Interviewer: This site mixes greasy side chains, exposed loop backbone and charged helix residues, so a binder must cover nonpolar surface without stranding polar groups. The target is a nuclear transport factor 2 family protein from Actinomycetes.

Target sequence: MPHLSIDDVLTRRRDLTLNRDADGLAELYAPDAVIEMPFAGPPGSPMRLTGREAIRAYTRKVVESPVRVKRYEVAACHWTDDPEVVVLEMRAEVTPNAVGHSITATSIQVLRIKDGQIVLFRDYANPRIQDELAAQQ

Starting 66-residue minibinder: SYSGLPEEKRARIAVLENQFMAFLHGLLWKNYQEDPGGDPEIKAEMLAEIMARAKEYDEAVDRVIQ

Backbone model:
Amino acid sequence: MPHLSIDDVLTRRRDLTLNRDADGLAELYAPDAVIEMPFAGPPGSPMRLTGREAIRAYTRKVVESPVRVKRYEVAACHWTDDPEVVVLEMRAEVTPNAVGHSITATSIQVLRIKDGQIVLFRDYANPRIQDELAAQQ
Amino acid sequence: SYSGLPEEKRARIAVLENQFMAFLHGLLWKNYQEDPGGDPEIKAEMLAEIMARAKEYDEAVDRVIQ
């Protein structure tokens, strides 16, 4: 069986995200896949989801919340010397409440995709480190 | 989006955007850490907290725009 190309995986991920399909999203991942968010969580202890089933549970909670992803676009795709590894500049539009004001979220994402499945998704999404300064204003 | 607003107001909104996203990631992560791979349904208290914070975000953006 031919495996999905990296482009096919990315297209499916976008569509499944926009359609709030948590189970479909989980199936894009290898059984032992990892999601990391290095800038989330306390310093030196980055957020890390291990395994397709942990990813499924996390994603189900997101899609049950009022938070909506309205746009999820690859602004740039950077291929590397490793054919399994791609670096993406991502842009998303997110509404915290389905009918409210939107957020433009950007990220650098590193993905390792092997045999048509995501085995590593490292999301360098980083809220600006100005929260404490902004709270004083 | 907010492209029609003065830069000062856009910057204030960007701070609000970052605060909501940091809140959301932190809450979902704490939930995962307390119940890894557990019940996929969102708890009522967690949902209420997200809804309350989302309402606060909308109201804060309204104040900046006005």

Designer: Every structure and outcome here is a computed prediction, untested by experiment. Each variant is compared with the parent, the best design so far, and replaces it only by improving on it.

Interviewer: Binder Tyr2 hydrogen-bonds to target Ser102's backbone, Trp29 rests on target Met47, Arg48 and Leu49, and binder Ala54 meets target Pro96 and Asn97. Does Y2T+W29F+A54L favour or disfavour binding?

Designer: It strongly disfavours predicted binding, and no reliable complex emerges. The smaller ring may cover too little, or leucine may crowd the target loop.

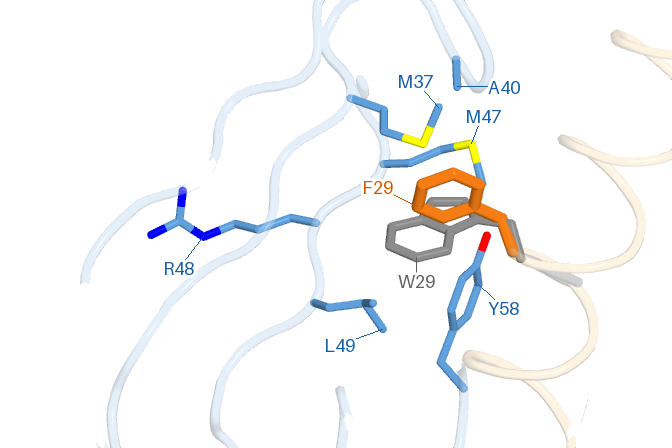
W29F on the parent's pose near target Met47, Arg48 and Leu49, with the old side chain gray, the new orange and target residues blue. The close-ups each come from a single predicted structure, whose polar contacts are dashed; the text follows the consensus of the predictions, so the two can differ.

Interviewer: Binder Phe20 contacts target Val67, Pro96 and Ile103, Glu41 grazes target Lys61 and Glu64, and Ile50 meets target Pro66. Should I prioritize F20I+E41Q+I50V?

Designer: No, predicted binding falls sharply, leaving the placement uncertain. Shrinking two nonpolar side chains probably loosens the packing.

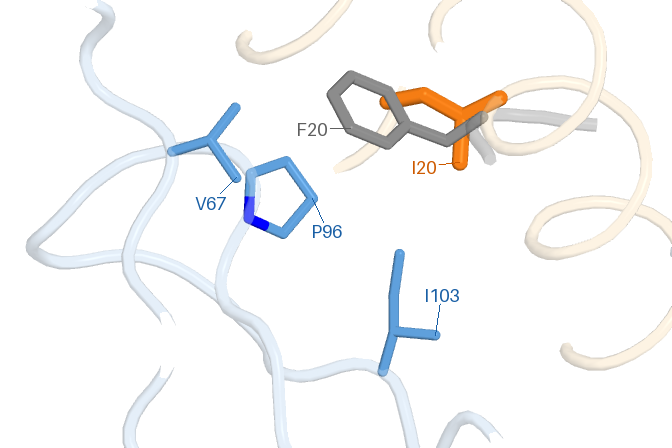
F20I on the parent's pose, with target Val67, Pro96 and Ile103.

Interviewer: Binder Asn18 touches target Pro127 and Arg128, Tyr32 touches target Leu49 and Ala54, and Pro40 skims the target helix around Lys61. Does N18V+Y32L+P40W impair binding?

Designer: Yes, modelled binding is badly impaired, with no dependable pose. Leucine may replace the ring poorly, or tryptophan may not fit.

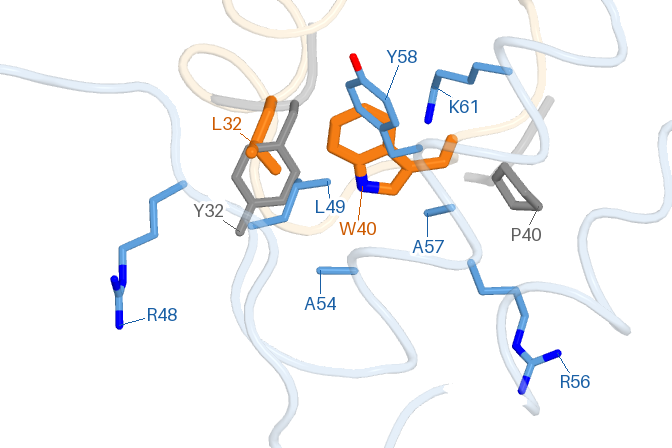
P40W+Y32L on the parent's pose, near target Leu49, Ala54 and Lys61.

Interviewer: Binder Leu28 lies against target Tyr58 and Val62, while Asp58 touches target Gly100 and hydrogen-bonds to target His101's backbone. Is L28T+A54I+D58T, which also replaces the alanine beside target Pro96, better, worse or the same?

Designer: Far worse in the prediction, with no settled placement. All three newcomers are beta-branched, which could strain the binder's helices.

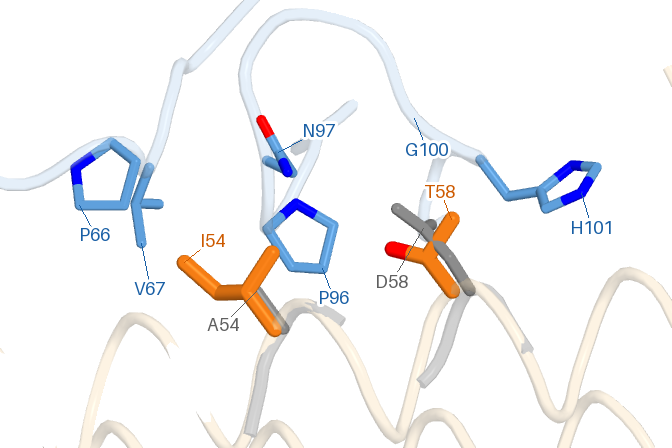
A54I+D58T on the parent's pose, beside target Pro96, Gly100 and His101.

Interviewer: Would V15S+L28R+W29F make binding worse or better? Binder Val15 brushes target Asp131 and Ala134; the other two cover target Tyr58 and Met47.

Designer: Much worse, computationally, and no convincing complex forms. Burying arginine's charge in leucine's nonpolar spot is a plausible cost.

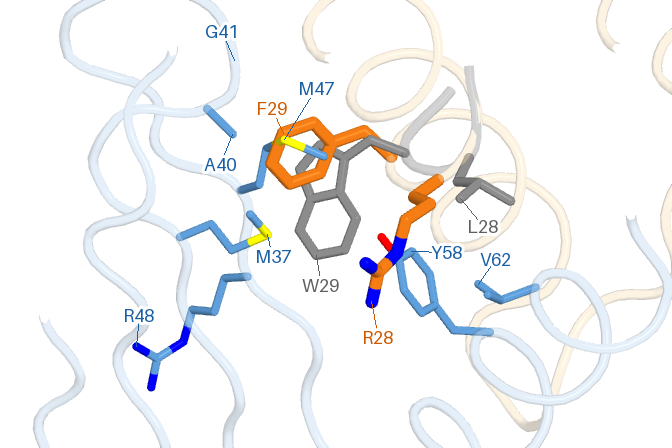
W29F+L28R on the parent's pose, with target Met47, Tyr58 and Val62.

Interviewer: How does M21Q+L28N+E41K fare? Binder Met21 covers target Ile103, Leu28 covers target Tyr58 and Val62, and Glu41 sits near target Lys61.

Designer: It is predicted to fare far worse, without a clear pose. Amides probably suit those greasy partners poorly, since shedding their water is costly.

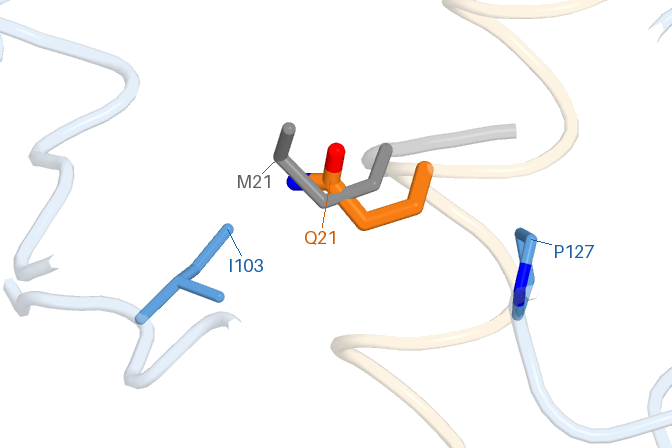
M21Q on the parent's pose, near target Ile103 and Pro127.

Interviewer: Binder Tyr57 contacts target Pro96, His101 and Ile103 and hydrogen-bonds to target Ser102's backbone. Does L28A+Y32R+Y57F+D58S, also altering the partners of target Val62, Leu49 and Gly100, favour binding?

Designer: It heavily disfavours computed binding, and the placement is unreliable. Losing nonpolar bulk at binder positions 28 and 32 may be responsible.

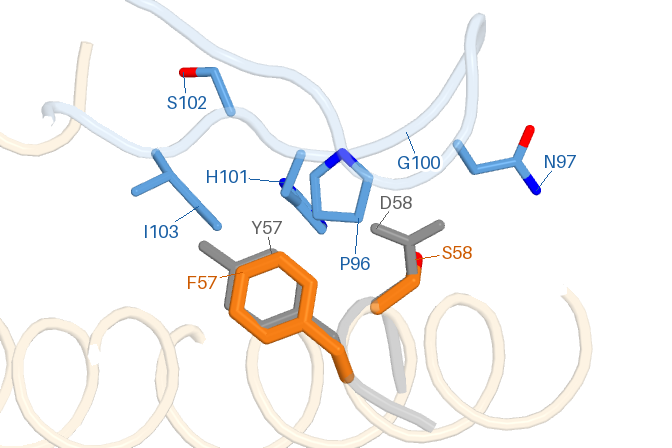
Y57F+D58S on the parent's pose, with target Pro96, His101 and Ser102.

Interviewer: Should I prioritize Y32F+K43R+Y57F+V61A? The tyrosines sit by target Leu49 and Pro96 respectively, binder Lys43 has no lasting contact, and Val61 touches target His101.

Designer: Yes, predicted binding rises, and this becomes the parent. Binder Phe32 keeps target Leu49 and Ala54 and adds Ala57, Tyr58 and Lys61. Binder Phe57 loses the hydrogen bond but keeps its packing, Ala61 still meets target His101, and Arg43 grazes target Glu64. Binder Met51 gains target Asn97, while Trp29 loses target Arg48. Dropping the hydroxyl may let Phe32 settle closer, though no substitution is isolated.

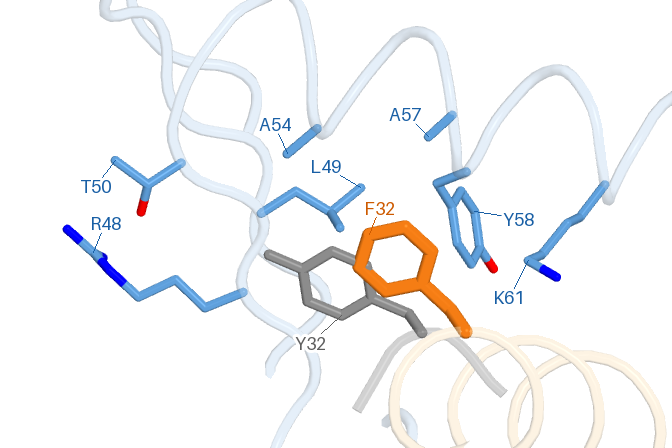
Y32F among target Leu49, Ala54, Ala57, Tyr58 and Lys61.

Interviewer: Binder Asn18 now hydrogen-bonds to target Asn126, and Trp29 to target Ser45's backbone, while Leu28 keeps its partners. Does N18E+L28M+W29I impair binding?

Designer: Yes, expected binding is severely impaired, with no trustworthy pose. Isoleucine lacks tryptophan's breadth and ring NH, which may contribute.

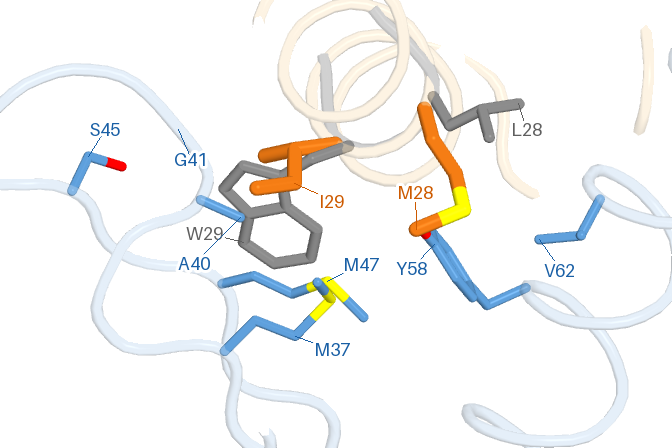
L28M+W29I on the parent's pose, near target Ser45, Met47 and Tyr58.

Interviewer: Is N18Q+F20W+I50V better, worse or the same? It replaces partners of target Asn126, Val67 and Pro66 respectively.

Designer: Far worse as modelled, with the complex unresolved. Both isoleucine and tryptophan at binder position 20 accompany losses, suggesting a phenylalanine-shaped space, but both variants also carry I50V.

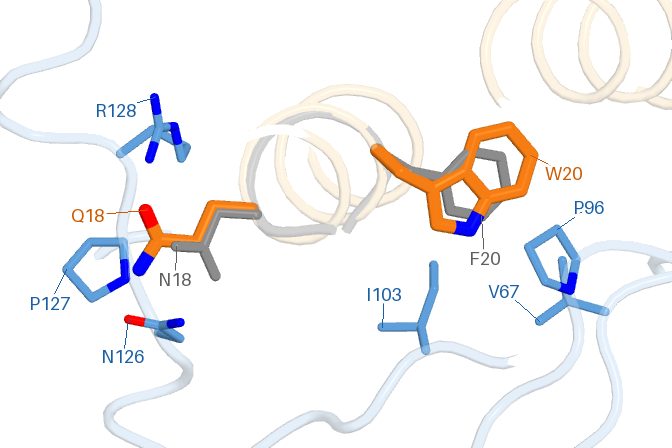
F20W+N18Q on the parent's pose, with target Val67, Pro96 and Asn126.

Interviewer: Binder Arg10, Val15 and Arg43 lightly touch target Thr104, Arg128 and Glu64 respectively, and Asn31 hydrogen-bonds to target Lys61. Would R10S+V15W+N31D+R43H make binding worse or better?

Designer: Much worse, by prediction. Binder Ser10 has no steady partner, yet Trp15 hydrogen-bonds to target Gln130's backbone, Asp31 forms a salt bridge with target Lys61, His43 meets target Glu64, and Tyr2 gains a hydrogen bond to target His101. Meanwhile binder Asn18 loses its bond to target Asn126, and Leu28 loses target Val62. Those losses may matter, but the contacts don't readily explain so large a drop.

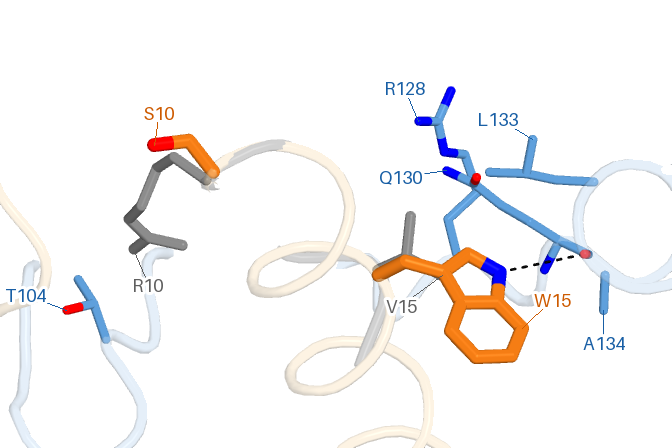
V15W+R10S with target Thr104, Arg128 and Gln130.

Interviewer: How does N18P+L24Y+N31W fare? The asparagines hydrogen-bond to target Asn126 and Lys61, and binder Leu24 touches target Val67.

Designer: It fares better in the prediction and becomes the parent. Binder Tyr24 keeps target Val67 and hydrogen-bonds to target Ser65, Trp31 lies against target Lys61, and Pro18 has no steady contact. Binder Pro36 gains a backbone hydrogen bond to that lysine, Phe32 leaves it, and Met51 loses target Asn97. The new rings may outweigh the lost asparagine bonds, though their effects cannot be separated from the proline's.

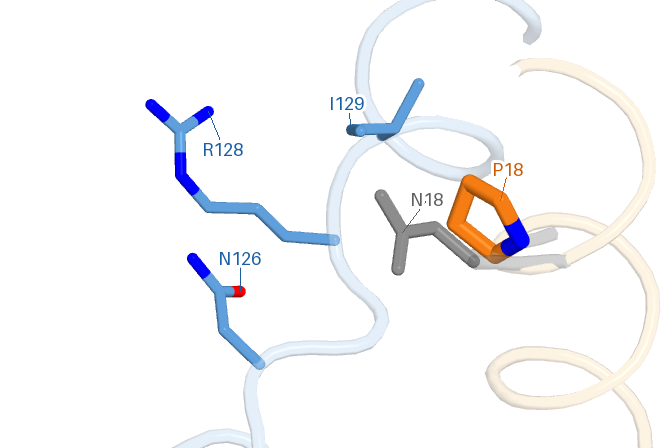
N18P near target Asn126, Arg128 and Ile129.

Interviewer: Binder Trp29 now covers target Gly41, Met47 and Leu49, Pro36 holds target Lys61, and binder Ala54 and Phe57 meet target Pro96. Does W29V+P36V+A54H+F57K favour binding?

Designer: It greatly disfavours modelled binding, leaving no credible pose. Removing two aromatic rings probably uncovers nonpolar surface on separate target loops.

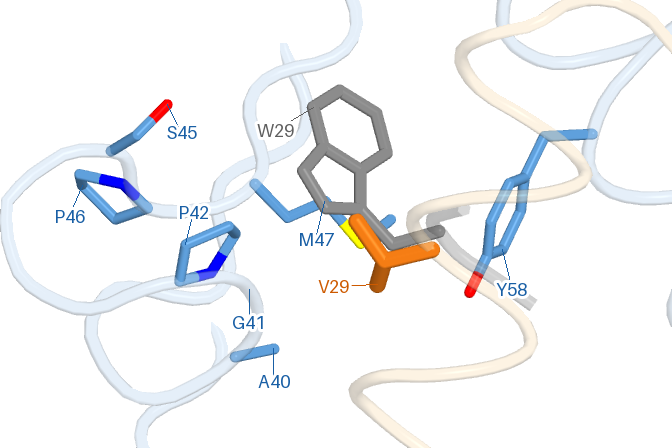
W29V on the parent's pose, beside target Gly41, Pro42 and Met47.

Interviewer: Binder Tyr2 and Asp62 hydrogen-bond to target Ser102 and His101 respectively. Should I prioritize Y2L+L28Y+W29I+D62H, which also changes the partners of target Val62 and Met47?

Designer: No, expected binding falls steeply, and the placement is uncertain. Those bonds are probably lost, and tyrosine may overfill leucine's space.

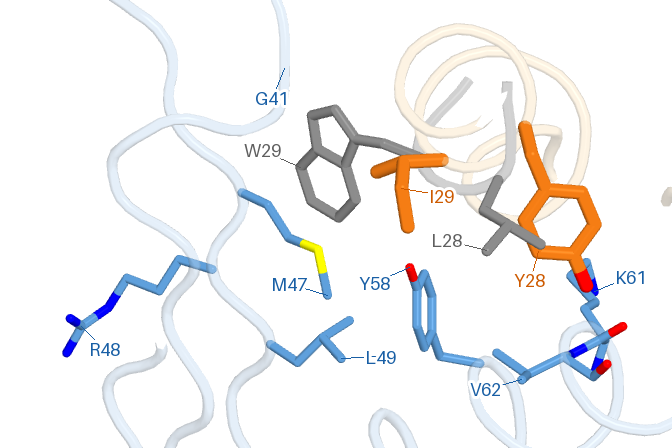
W29I+L28Y on the parent's pose, with target Met47, Tyr58 and Val62.

Interviewer: Binder Glu17 touches target Ile103 and hydrogen-bonds to target Thr104's backbone, Pro18 lacks a steady partner, and His25 meets target Met37. Does E17Y+P18Q+H25F impair binding?

Designer: Yes, predicted binding is greatly impaired, without a dependable complex. Losing the carboxylate that accepts the backbone bond is one possible cause.

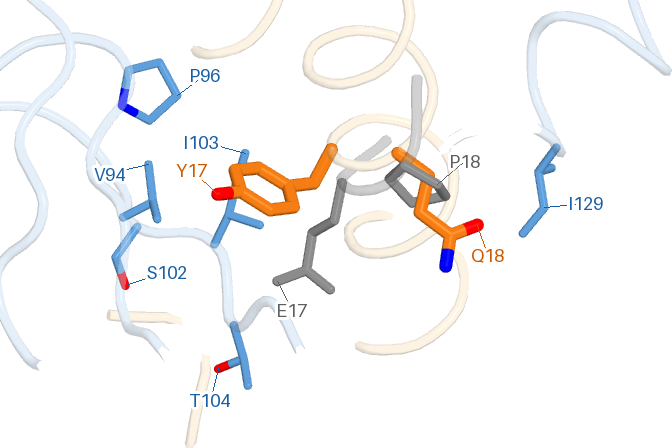
E17Y+P18Q on the parent's pose, near target Ile103, Thr104 and Ile129.

Interviewer: Binder Phe32 nestles among target Leu49, Ala54, Ala57 and Tyr58, and Asp35's backbone hydrogen-bonds to target Lys61. Is E17D+F32W+D35E, also changing target Thr104's partner, better, worse or the same?

Designer: Far worse as computed, with no clear pose. Aspartate may not reach the target backbone, and tryptophan may be too large.

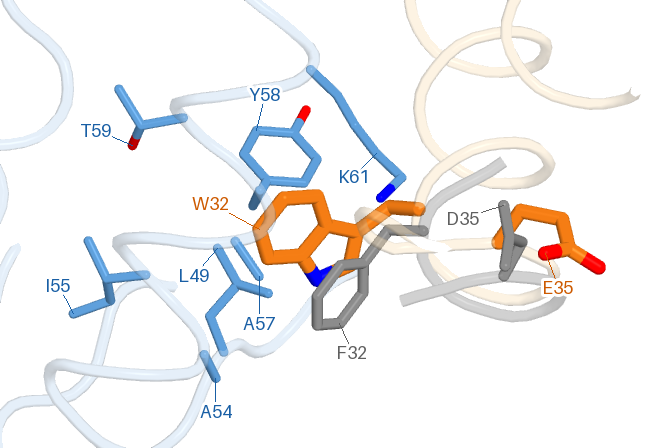
F32W+D35E on the parent's pose, with target Leu49, Tyr58 and Lys61.

Interviewer: Would Y24R+F32Y+D58S+I65K make binding worse or better? The first three replace partners of target Ser65, Leu49 and His101; binder Ile65 only brushes that histidine.

Designer: Much worse, the prediction says, with no reliable placement. Hydrogen bonds from binder Tyr24 and Asp58 may be lost. The starting design docks with Tyr32, so that reversal seems insufficient alone.

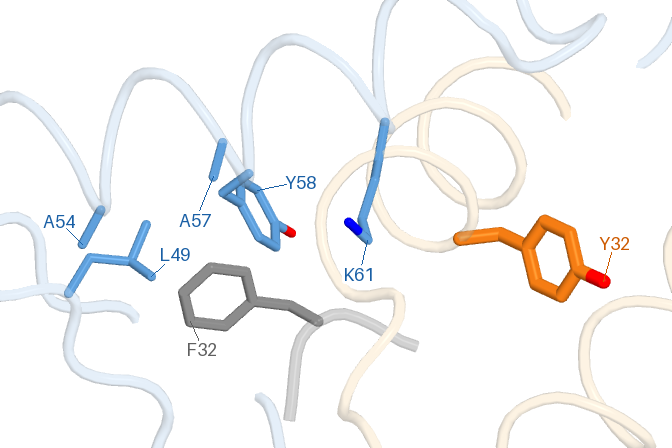
F32Y on the parent's pose, among target Leu49, Ala54 and Tyr58.

Interviewer: How does A22M+L28M+W31Q+G37Y fare? Binder Ala22 has no lasting contact, Leu28 meets target Tyr58 and Val62, and Trp31 covers target Lys61, which binder Gly37 grazes.

Designer: It is expected to fare far worse, and no convincing pose appears. Losing the ring may cost packing, and replacing glycine may strain the binder's loop.

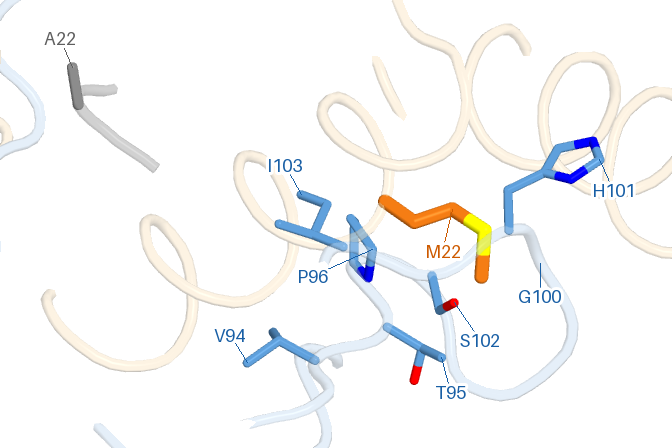
A22M on the parent's pose, with target Val94, Pro96 and Ile103.

Interviewer: Which design ranks best overall?

Designer: The one combining Y32F+K43R+Y57F+V61A with N18P+L24Y+N31W. It is predicted to bind far better than the start, with a confidently modelled interface.

Its sequence: SYSGLPEEKRARIAVLEPQFMAFYHGLLWKWFQEDPGGDPEIRAEMLAEIMARAKEFDEAADRVIQ

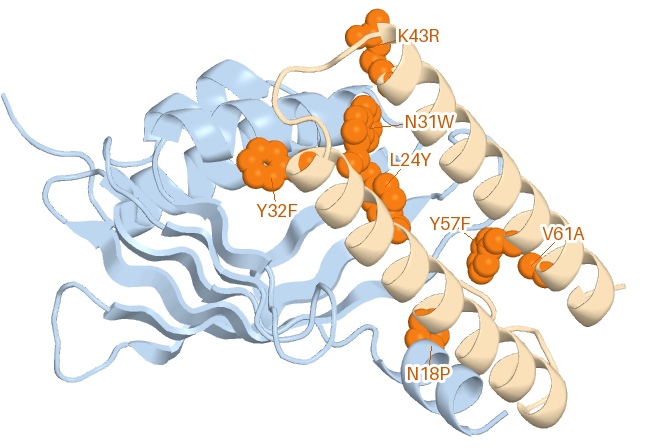
The whole final complex, target pale blue and binder pale orange, with side chains that differ from the start as orange spheres.

Interviewer: What does this target want from a binder?

Designer: The predictions favour closely fitted nonpolar side chains on two patches. On one, binder Leu28, Trp29 and Phe32 cover target Met47, Leu49, Tyr58 and Val62, with binder Trp31 along target Lys61. On the other, binder Phe20, Met21, Phe57 and a small Ala54 cover target Val67, Pro96 and Ile103, with binder Ile50 and Met51 on target Pro66.

They also favour polar groups that reach their partners: binder Tyr24 to target Ser65, Glu17 to target Thr104, Tyr2 to target Ser102, and Asp58 and Asp62 to target His101.

They argue against putting charge into those patches or resizing their side chains. Every variant replacing binder Phe20, Leu28, Trp29, Ala54 or Asp58 ranks far lower, though always alongside other substitutions, so each position's importance remains an inference.